Engineer: Which surface of the target does this antibody cover?

Analyst: The target is a bacterial GCN5 family acetyltransferase. The antibody's Fv lies across a long loop rich in acidic residues, a neighboring strand and the end of a helix. All structures and effects described here are computed rather than measured, with each effect reflecting how a structure prediction rates the interface.

Engineer: The target sequence is: MWDEVLEYRVWCSPHRGAPDEADGNDYYFVFETYDAALTYARQAVGAEEPLALVLQREYIDEPEPGQFLHVRDERITEWPVEFLARPRRTDRTIPDFLAPDAPANRLDILRGVAR

The starting heavy and light chains are: VH: QVQLQQSDAELVKPGASVKISCKASGYTSTKYDMHWVKQKPEQGLEWIGYIYMGDGYTKYNEKFKGKATLTADKSSSTAYMQLNSLTSEDSAVYFCKMKTNGYWGQGTTLTVSS VL: DIVMTQSQKFMSTSLGNRVSVTCKASQNVFNKLAWFQQKPGQSPKTLIYSASNRFSGVPDRFTGSGSGTDFTLTINNVQSEDLAEYFCQQQLTLPFTFGGGTKLEIK

The predicted pose of the binder on its target:
């Protein structure tokens, strides 16, 4: 589950032909839309597929197998864009996951691989 | 200070091969690409390709595939370009350049004459 | 291949003047455009990268501008040592292609 896409990033590697702009280190460009990021990435030498910078205002953590923790803190992470197929968080997402009658496949539902 | 020293001018016959060297000094990293550029008299510049000094990864201008072969010896910070099956069209000055936007070598003049 | 066009092959000016060298790309290259200077009998020198960033040691009188398809190298307060040929190069898509060059002469 996720709340918001903050930006799209295209990572560039001088190792694969991108111009060296950071002392041989990888660097990235920021785009507001996926289409702009993809257009750049398909043309620019050394560019990787776009990533989404994703905000999660709250999330479910699994510190031990089968033990789930509701985290009430923001997390910002880079995702492959296909992961945006996962459900957006609603007011019901976390309560339904933690409910005593939650289905056995609730983790797959949260990850968008099951209904 | 970064300096690129190229091998001396070459005079060769058609059909021969030549190997031009480019030695970097004043830079301690191997995390960079070495580019090669061709300049014919009274003509513009043509990008040939690059080699990444760290692992030998190469990219070529399609026009120069089969003509040019890029190699590197990272222990000596030296890049090489071999040109095969030489013709008069290969007569030019050849430059190495450290990184896409960096320092240039002094150039190596190649003359292919029958 | 992306064609880079420098429409003026020759330009002539006087010391202290301002000159502009233009470069046009056949398609959008974003800001991935560099400028090089080649003085007579010398190897090229990097002047500008990413359209507007001066390379190390380049005087402030050299400025780059533009994006997309239209780019300009401006030389303010032209000095005698600026007698050279100037090349643009797109650095977005392989093969990296150069413009045909612009020779700057000083009267």
């Amino acid at each position: 589950m996720w709340d918001e896409v903050l930006e799209y990033r295209v990572w560039c590697s001088p190792h694969r032909g991108a111009p060296d702009e950071a002392d041989g280190n990888d660097y990235y460009f920021v785009f507001e839309t996926y289409d702009a990021a993809l257009t750049y990435a398909r043309q620019a030498v050394g560019a990787e597929e776009p990533l989404a910078l994703v905000l999660q205002r709250e999330y479910i953590d699994e510190p031990e197998p089968g033990q789930f923790l509701h985290v009430r803190d923001e997390r910002i992470t880079e995702w492959p864009v296909e992961f945006l197929a996962r459900p957006r968080r609603t007011d019901r997402t976390i309560p339904d996951f933690l409910a005593p009658d939650a289905p056995a496949n609730r983790l797959d539902i949260l990850r968008g691989v099951a209904r | 200070q970064v300096q690129l020293q190229q091998s001396d001018a070459e005079l060769v016959k058609p059909g021969a091969s030549v190997k031009i060297s480019c030695k970097a000094s004043g830079y301690t990293s191997t995390k960079y690409d070495m580019h090669w550029v061709k300049q014919k008299p009274e003509q513009g510049l043509e990008w040939i390709g690059y080699i990444y000094m760290g692992d030998g990864y190469t990219k070529y201008n399609e026009k120069f595939k089969g003509k040019a072969t890029l190699t590197a010896d990272k222990s000596s910070s030296t890049a090489y370009m071999q040109l095969n099956s030489l013709t008069s069209e290969d007569s030019a000055v050849y430059f190495c350049k450290m990184k896409t936007n960096g320092y240039w070598g002094q150039g190596t003049t190649l003359t292919v004459s029958s | 291949d992306i064609v880079m066009t420098q429409s003026q092959k020759f330009m002539s000016t006087s010391l202290g003047n301002r000159v502009s060298v233009t470069c046009k790309a056949s398609q959008n290259v974003f800001n991935k455009l560099a400028w090089f200077q080649q003085k007579p009998g010398q190897s090229p020198k990097t002047l500008i990268y990413s359209a507007s960033n001066r390379f190390s040691g380049v005087p402030d009188r050299f400025t780059g501008s533009g994006s997309g398809t239209d780019f300009t190298l401006t030389i303010n307060n032209v000095q005698s040592e600026d007698l050279a040929e100037y090349f643009c190069q797109q650095q977005l898509t392989l093969p990296f292609t150069f413009g045909g060059g612009t020779k700057l002469e000083i009267k």

Numbering runs sequentially along each chain, with no antibody scheme. Each variant is compared with the template, meaning the best design so far. What does heavy-chain K99H do?

Analyst: Lys99, in CDR-H3, packs against target Asp20 and forms a salt bridge with it. The replacement is computed to be unfavorable, and no reliable pose emerges. Histidine is shorter and mostly uncharged, so in this template it may not make up for the lost charge pair.

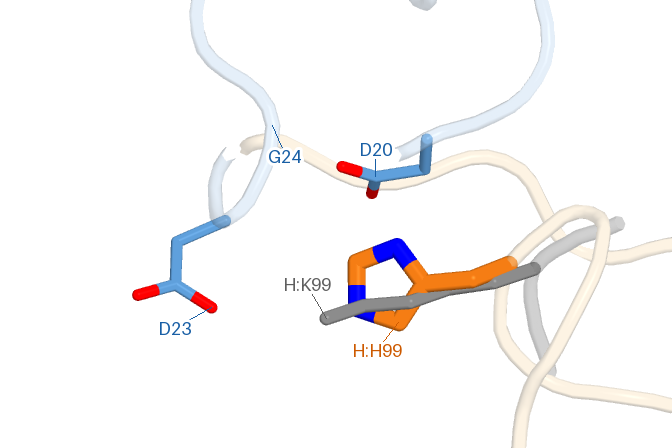
Heavy-chain K99H near target Asp20, Asp23 and Gly24, with the old side chain gray, the new one orange and target residues blue. These views use one predicted model apiece and draw its polar contacts as dashes; only those that persist from model to model count as bonds in the text.

Engineer: What about heavy-chain Y57D?

Analyst: Tyr57, in CDR-H2, lies against target Arg16. This one is computed to be unfavorable, with the placement left uncertain. Aspartate could in principle pair with arginine, but a broad ring probably supports that long side chain better.

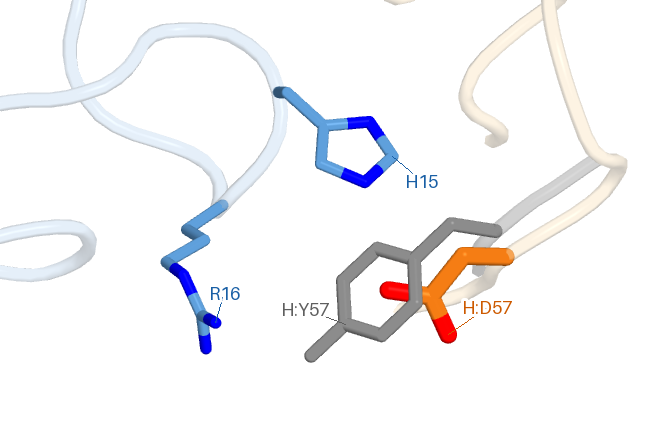
Heavy-chain Y57D beside target His15 and Arg16.

Engineer: And heavy-chain N101E?

Analyst: Asn101, in CDR-H3, only grazes target Pro19. Glutamate here is computed to be unfavorable and yields no dependable pose. It would bring negative charge near target Asp20 and Glu21, so repulsion is a plausible cause.

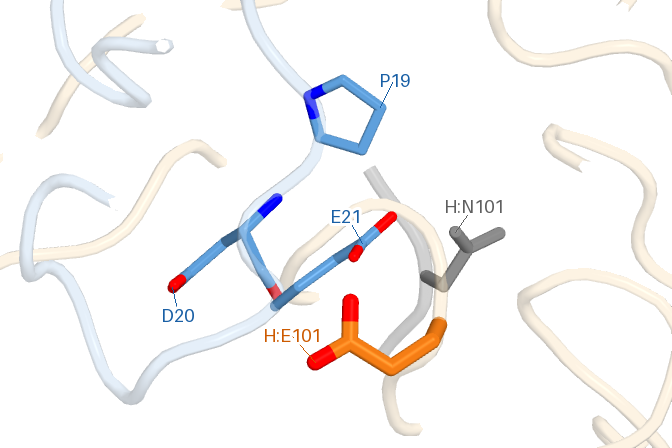
Heavy-chain N101E near target Pro19, Asp20 and Glu21.

Engineer: How does heavy-chain K99Y + light-chain K32W fare?

Analyst: Heavy-chain Lys99 pairs with target Asp20, while light-chain Lys32, in CDR-L1, pairs with Glu21 and rests on Phe29. Together the replacements are computed to be strongly unfavorable, and the complex has no settled arrangement. Two bulky rings may crowd the acidic loop, though neither can be blamed individually.

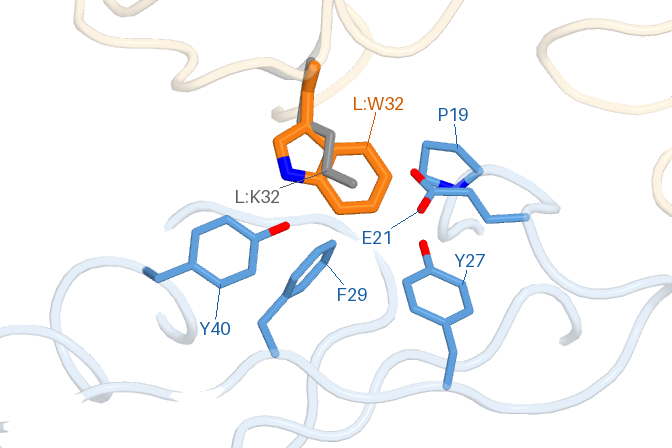
Light-chain K32W, laid onto the template's pose, with target Pro19, Glu21, Tyr27, Phe29 and Tyr40.

Engineer: What happens with light-chain F30G?

Analyst: Phe30, in CDR-L1, packs against Tyr40 on the target helix. Glycine is computed to be highly unfavorable, leaving no trustworthy pose. It removes the ring contact and makes the loop more flexible, either of which could matter.

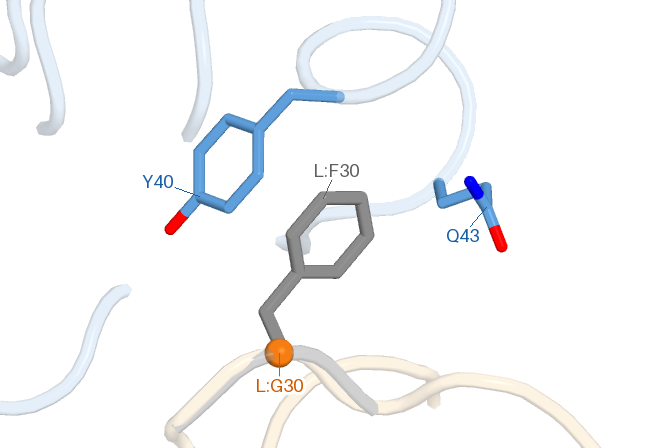
Light-chain F30G, laid onto the template's pose, near target Tyr40 and Gln43.

Engineer: And heavy-chain Y50H?

Analyst: Tyr50, in CDR-H2, hydrogen bonds to the backbone of target Arg16 and Gly17 and packs on Gly17. The change is computed to be about neutral, so the template stays. His50 keeps the packing without the hydrogen bonds, and heavy-chain Tyr52 gains contact with target Pro14. Those bonds appear dispensable here, or perhaps the new contact offsets them.

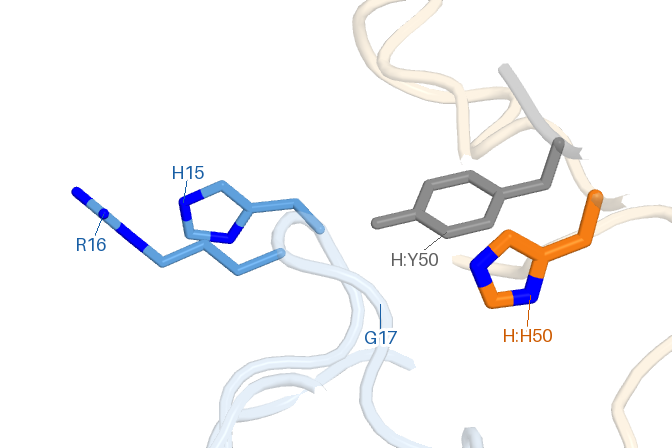
Heavy-chain Y50H beside target His15, Arg16 and Gly17.

Engineer: What about heavy-chain Y50F + D55L?

Analyst: Tyr50 has the contacts just described. Asp55, also in CDR-H2, hydrogen bonds to target His15 and forms a salt bridge with Arg16. The pair is computed to be very unfavorable, with no convincing placement. Both side chains lose their polar groups, which probably suits this polar stretch poorly, but their effects aren't separated.

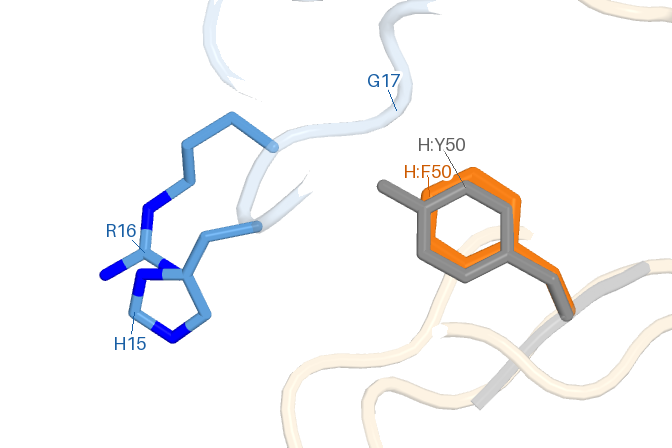
Heavy-chain Y50F, laid onto the template's pose, with target His15, Arg16 and Gly17.

Engineer: How about heavy-chain D55S, with Tyr50 left in place?

Analyst: This isolates Asp55 and its links to target His15 and Arg16. Serine is computed to be strongly unfavorable, and the pose is unresolved. A small hydroxyl apparently can't substitute for the carboxylate's reach and charge.

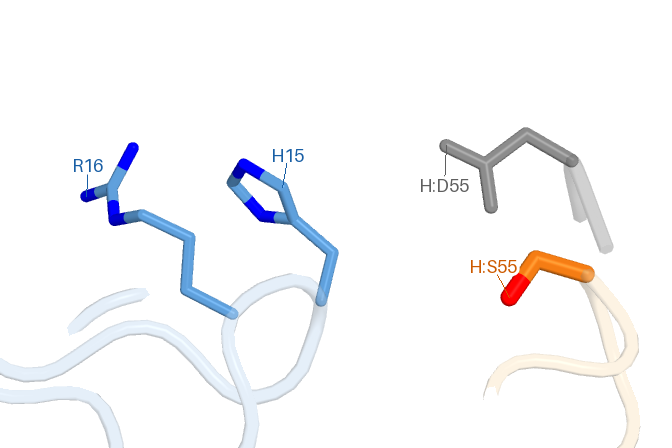
Heavy-chain D55S beside target His15 and Arg16.

Engineer: What does light-chain F96W do?

Analyst: Phe96, in CDR-L3, makes a hydrophobic contact with target Val45. Tryptophan is computed to be unfavorable by a wide margin, without a reliable pose. The space may be too closely fitted for anything larger than a phenyl ring.

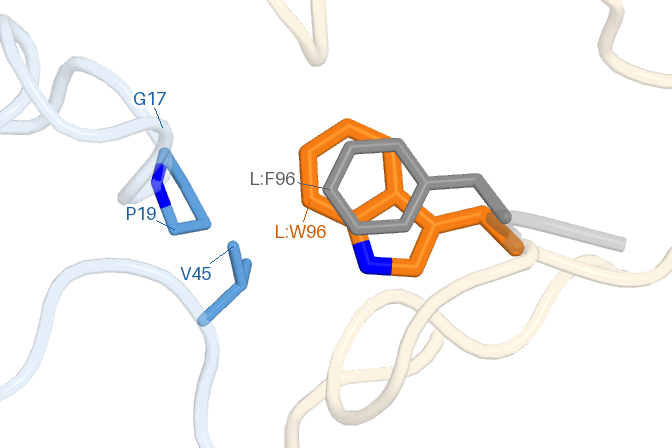
Light-chain F96W near target Gly17, Pro19 and Val45.

Engineer: And light-chain K32G?

Analyst: Lys32 forms a salt bridge with target Glu21 and packs against Phe29. Its replacement is computed to be favorable, and this variant becomes the template. Gly32 makes no lasting contact with the target, so the contacts don't explain the gain. Lysine may have been a cramped fit, or glycine may let the loop settle differently.

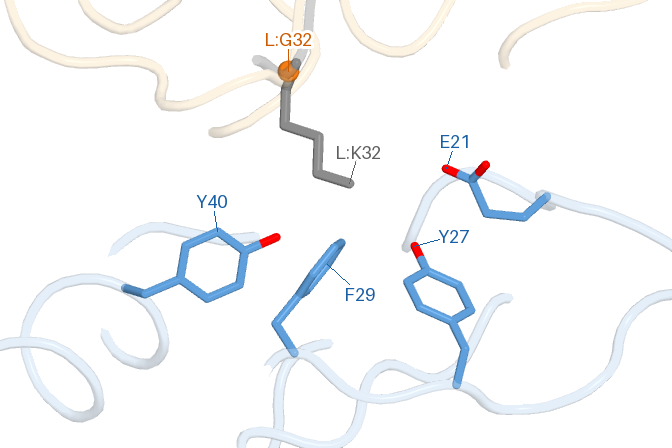
Light-chain K32G with target Glu21, Tyr27, Phe29 and Tyr40.

Engineer: What does heavy-chain K99H do on this template?

Analyst: Lys99 still packs on target Asp20 and pairs with its charge. The replacement is computed to be unfavorable here too. This time there is a pose, in which His99 touches Asp20 and hydrogen bonds to it. In these surroundings, that seems a poor trade for the salt bridge.

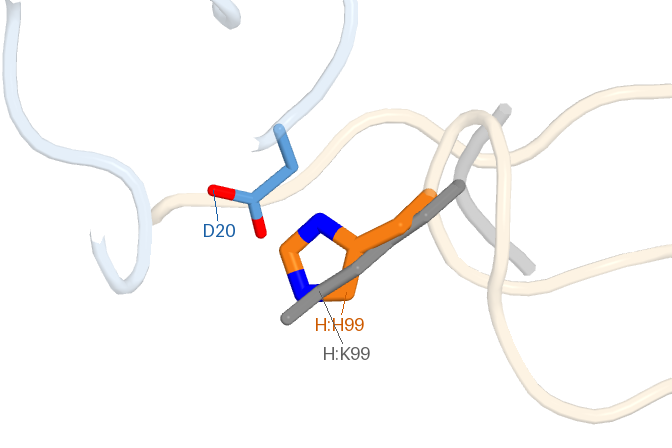
Heavy-chain K99H beside target Asp20.

Engineer: What about light-chain L92F?

Analyst: Leu92, in CDR-L3, packs against target Tyr40, Gln43 and Ala44, and its backbone hydrogen bonds to that of Val45. Phenylalanine is computed to be unfavorable. It keeps all those contacts, so they offer no explanation, though leucine's shape may fit the helix end better.

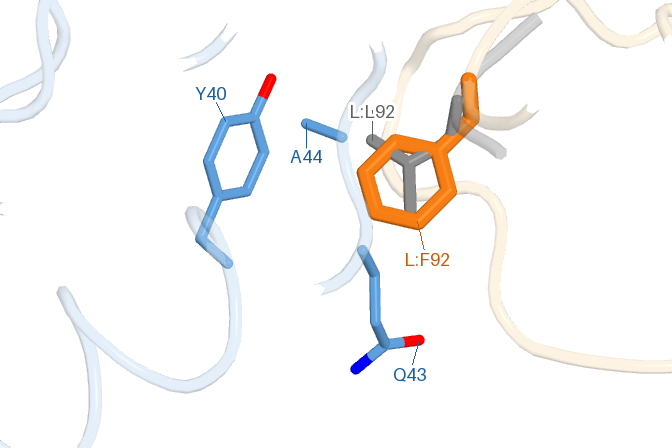
Light-chain L92F against target Tyr40, Gln43 and Ala44.

Engineer: And heavy-chain Y52I + light-chain L92I?

Analyst: Heavy-chain Tyr52, in CDR-H2, rests on target His15, and light-chain Leu92 sits at the helix end. The combination is computed to be markedly unfavorable, and no firm pose results. One replacement removes a ring and the other moves a branch closer to the backbone. Either could disturb the packing.

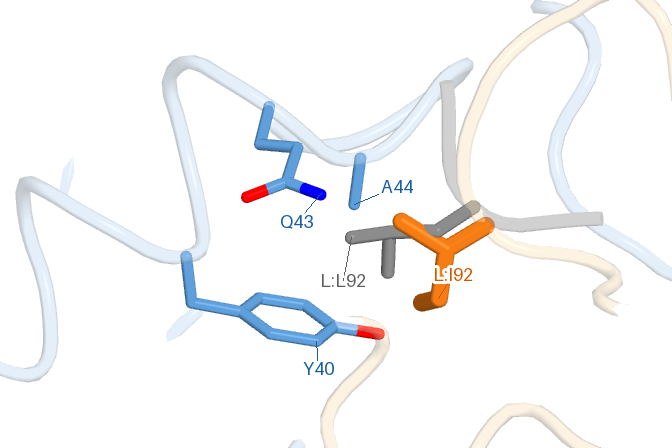
Light-chain L92I near target Tyr40, Gln43 and Ala44.

Engineer: How does light-chain F30Y + S50R fare?

Analyst: Phe30 packs on target Tyr40, and Ser50, in CDR-L2, hydrogen bonds to Glu21. The pair is computed to be favorable and joins K32G in the template. Tyr30 keeps the ring contact, while Arg50 forms a salt bridge with Glu21 and packs against both Glu21 and Phe29. Arginine thus takes over the partners light-chain Lys32 once had. That may explain the gain, but neither replacement is tested alone.

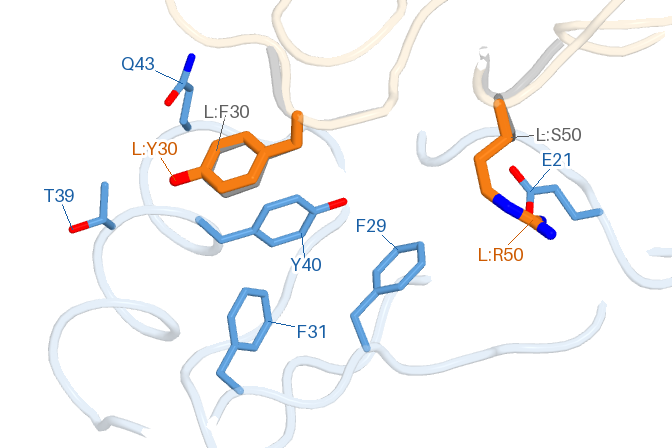
Light-chain F30Y + S50R with target Glu21, Phe29, Phe31, Thr39, Tyr40 and Gln43.

Engineer: What happens with light-chain R50Y?

Analyst: Arg50 holds target Glu21 by charge and also lies on Phe29. Tyrosine is computed to be strongly unfavorable, with no credible placement. It can't form the salt bridge, and its rigid ring may fit poorly where both small serine and flexible arginine are accommodated.

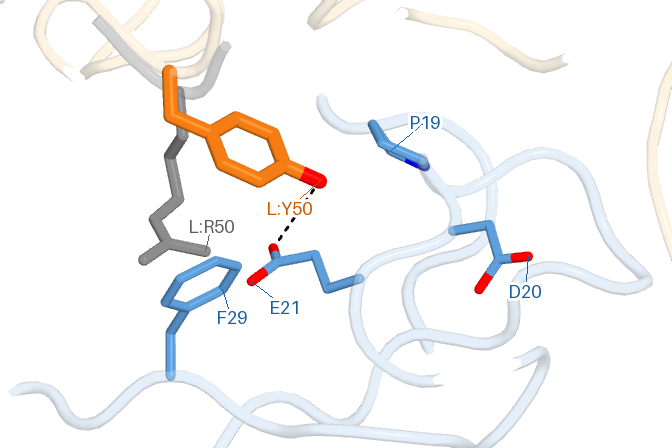
Light-chain R50Y near target Pro19, Asp20, Glu21 and Phe29.

Engineer: And light-chain F96Y?

Analyst: Phe96 packs against target Val45. Adding the hydroxyl is computed to be highly unfavorable. Tyr96 keeps that packing and even gains a hydrogen bond to the backbone of target Gly17, so the contacts don't account for the drop. Taken with the tryptophan result, it suggests little room for extra bulk or polarity.

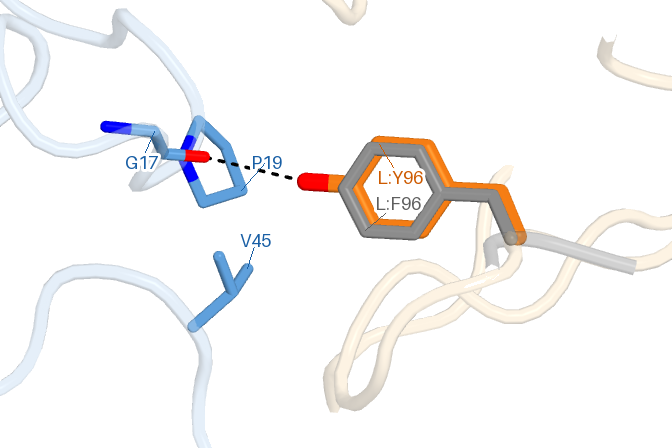
Light-chain F96Y with target Gly17, Pro19 and Val45.

Engineer: What about heavy-chain M53L?

Analyst: Met53, in CDR-H2, has no consistent contact with the target. The effect is computed to be essentially neutral, and methionine stays. Leu53 is likewise out of contact, which probably explains the indifference. Elsewhere, light-chain Arg50 loses its packing on target Phe29 at no evident cost.

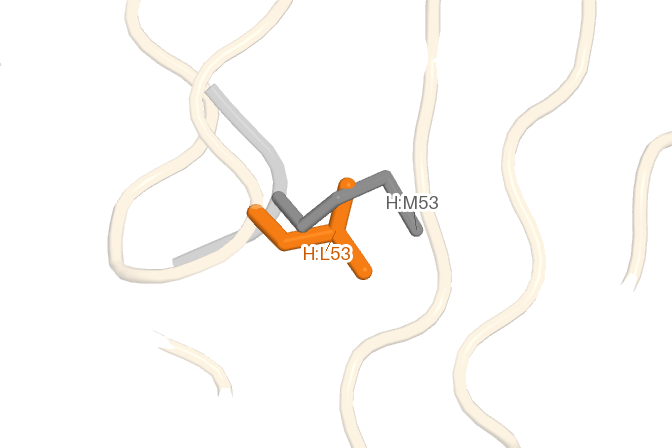
Heavy-chain M53L, with no target residue close enough to be drawn.

Engineer: What does heavy-chain K99H do on the current template?

Analyst: Lys99 retains its packing and salt bridge with target Asp20. Here the replacement is computed to be favorable, and it is carried forward. His99 hydrogen bonds to Asp20 and to the backbone of Ala22, and packs against Asp20, Glu21 and Ala22. Heavy-chain Tyr27, Tyr50 and Thr100 gain hydrogen bonds to the backbone of target Ala22, His15 and Asp20, respectively.

This template differs from the one in the previous histidine variant only by light-chain F30Y + S50R. Perhaps Arg50, by holding target Glu21, positions the loop so that histidine can reach more of it.

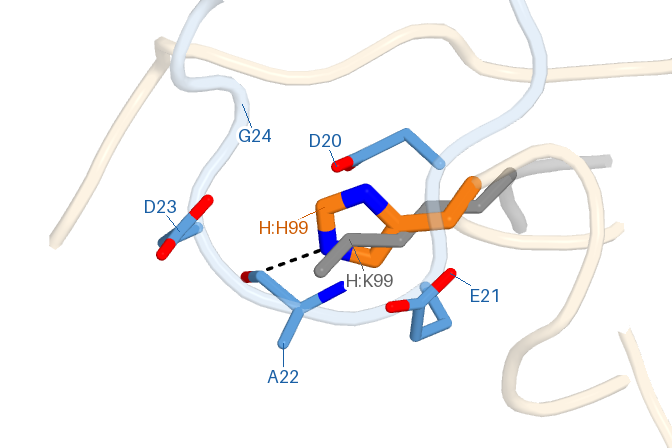
Heavy-chain K99H with target Asp20, Glu21, Ala22, Asp23 and Gly24.

Engineer: Which design is best overall?

Analyst: The one carrying heavy-chain K99H and light-chain F30Y + K32G + S50R. It is computed to be far more favorable than the start, although its predicted interface is only moderately confident. Its chains are: VH: QVQLQQSDAELVKPGASVKISCKASGYTSTKYDMHWVKQKPEQGLEWIGYIYMGDGYTKYNEKFKGKATLTADKSSSTAYMQLNSLTSEDSAVYFCKMHTNGYWGQGTTLTVSS VL: DIVMTQSQKFMSTSLGNRVSVTCKASQNVYNGLAWFQQKPGQSPKTLIYRASNRFSGVPDRFTGSGSGTDFTLTINNVQSEDLAEYFCQQQLTLPFTFGGGTKLEIK

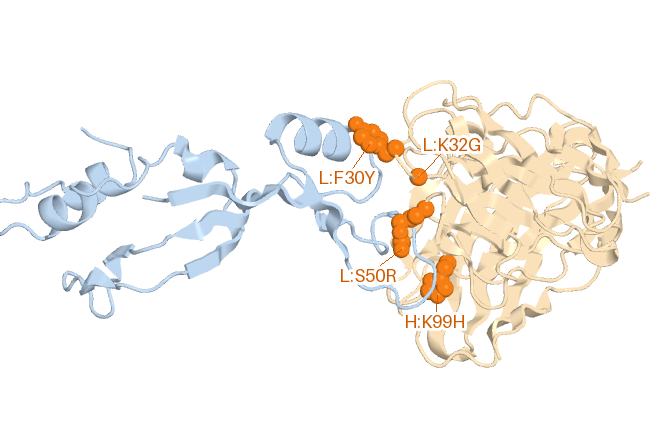
The final complex, with the target pale blue, the antibody pale orange and the side chains that differ from the start as orange spheres.

Engineer: So what does this target want from a binder?

Analyst: Along the target loop from His15 to Gly17, the predictions favor heavy-chain Asp55 as a hydrogen-bond partner for His15 and the ring of Tyr57 against Arg16. Heavy-chain position 50 accepts tyrosine or histidine over Gly17, and Tyr52 covers His15, though it is never replaced alone.

At the target's acidic stretch, they favor light-chain Arg50 opposite Glu21, with glycine at light-chain 32. Opposite Asp20, heavy-chain 99 depends on context: lysine is preferred in the earlier templates, and histidine once light-chain Tyr30 and Arg50 are present.

Around the helix end, they favor closely fitted light-chain packing: an aromatic ring at 30 against target Tyr40, Leu92 against Tyr40, Gln43 and Ala44, and Phe96 against Val45.

They disfavor larger rings at light-chain 96, phenylalanine at light-chain 92, tyrosine at light-chain 50 and glutamate at heavy-chain 101. They also argue against giving up the carboxylate at heavy-chain 55, or the rings at heavy-chain 57 and light-chain 30. An added hydrogen bond or a retained salt bridge is no guarantee of a better predicted interface, so each needs judging alongside its neighbors.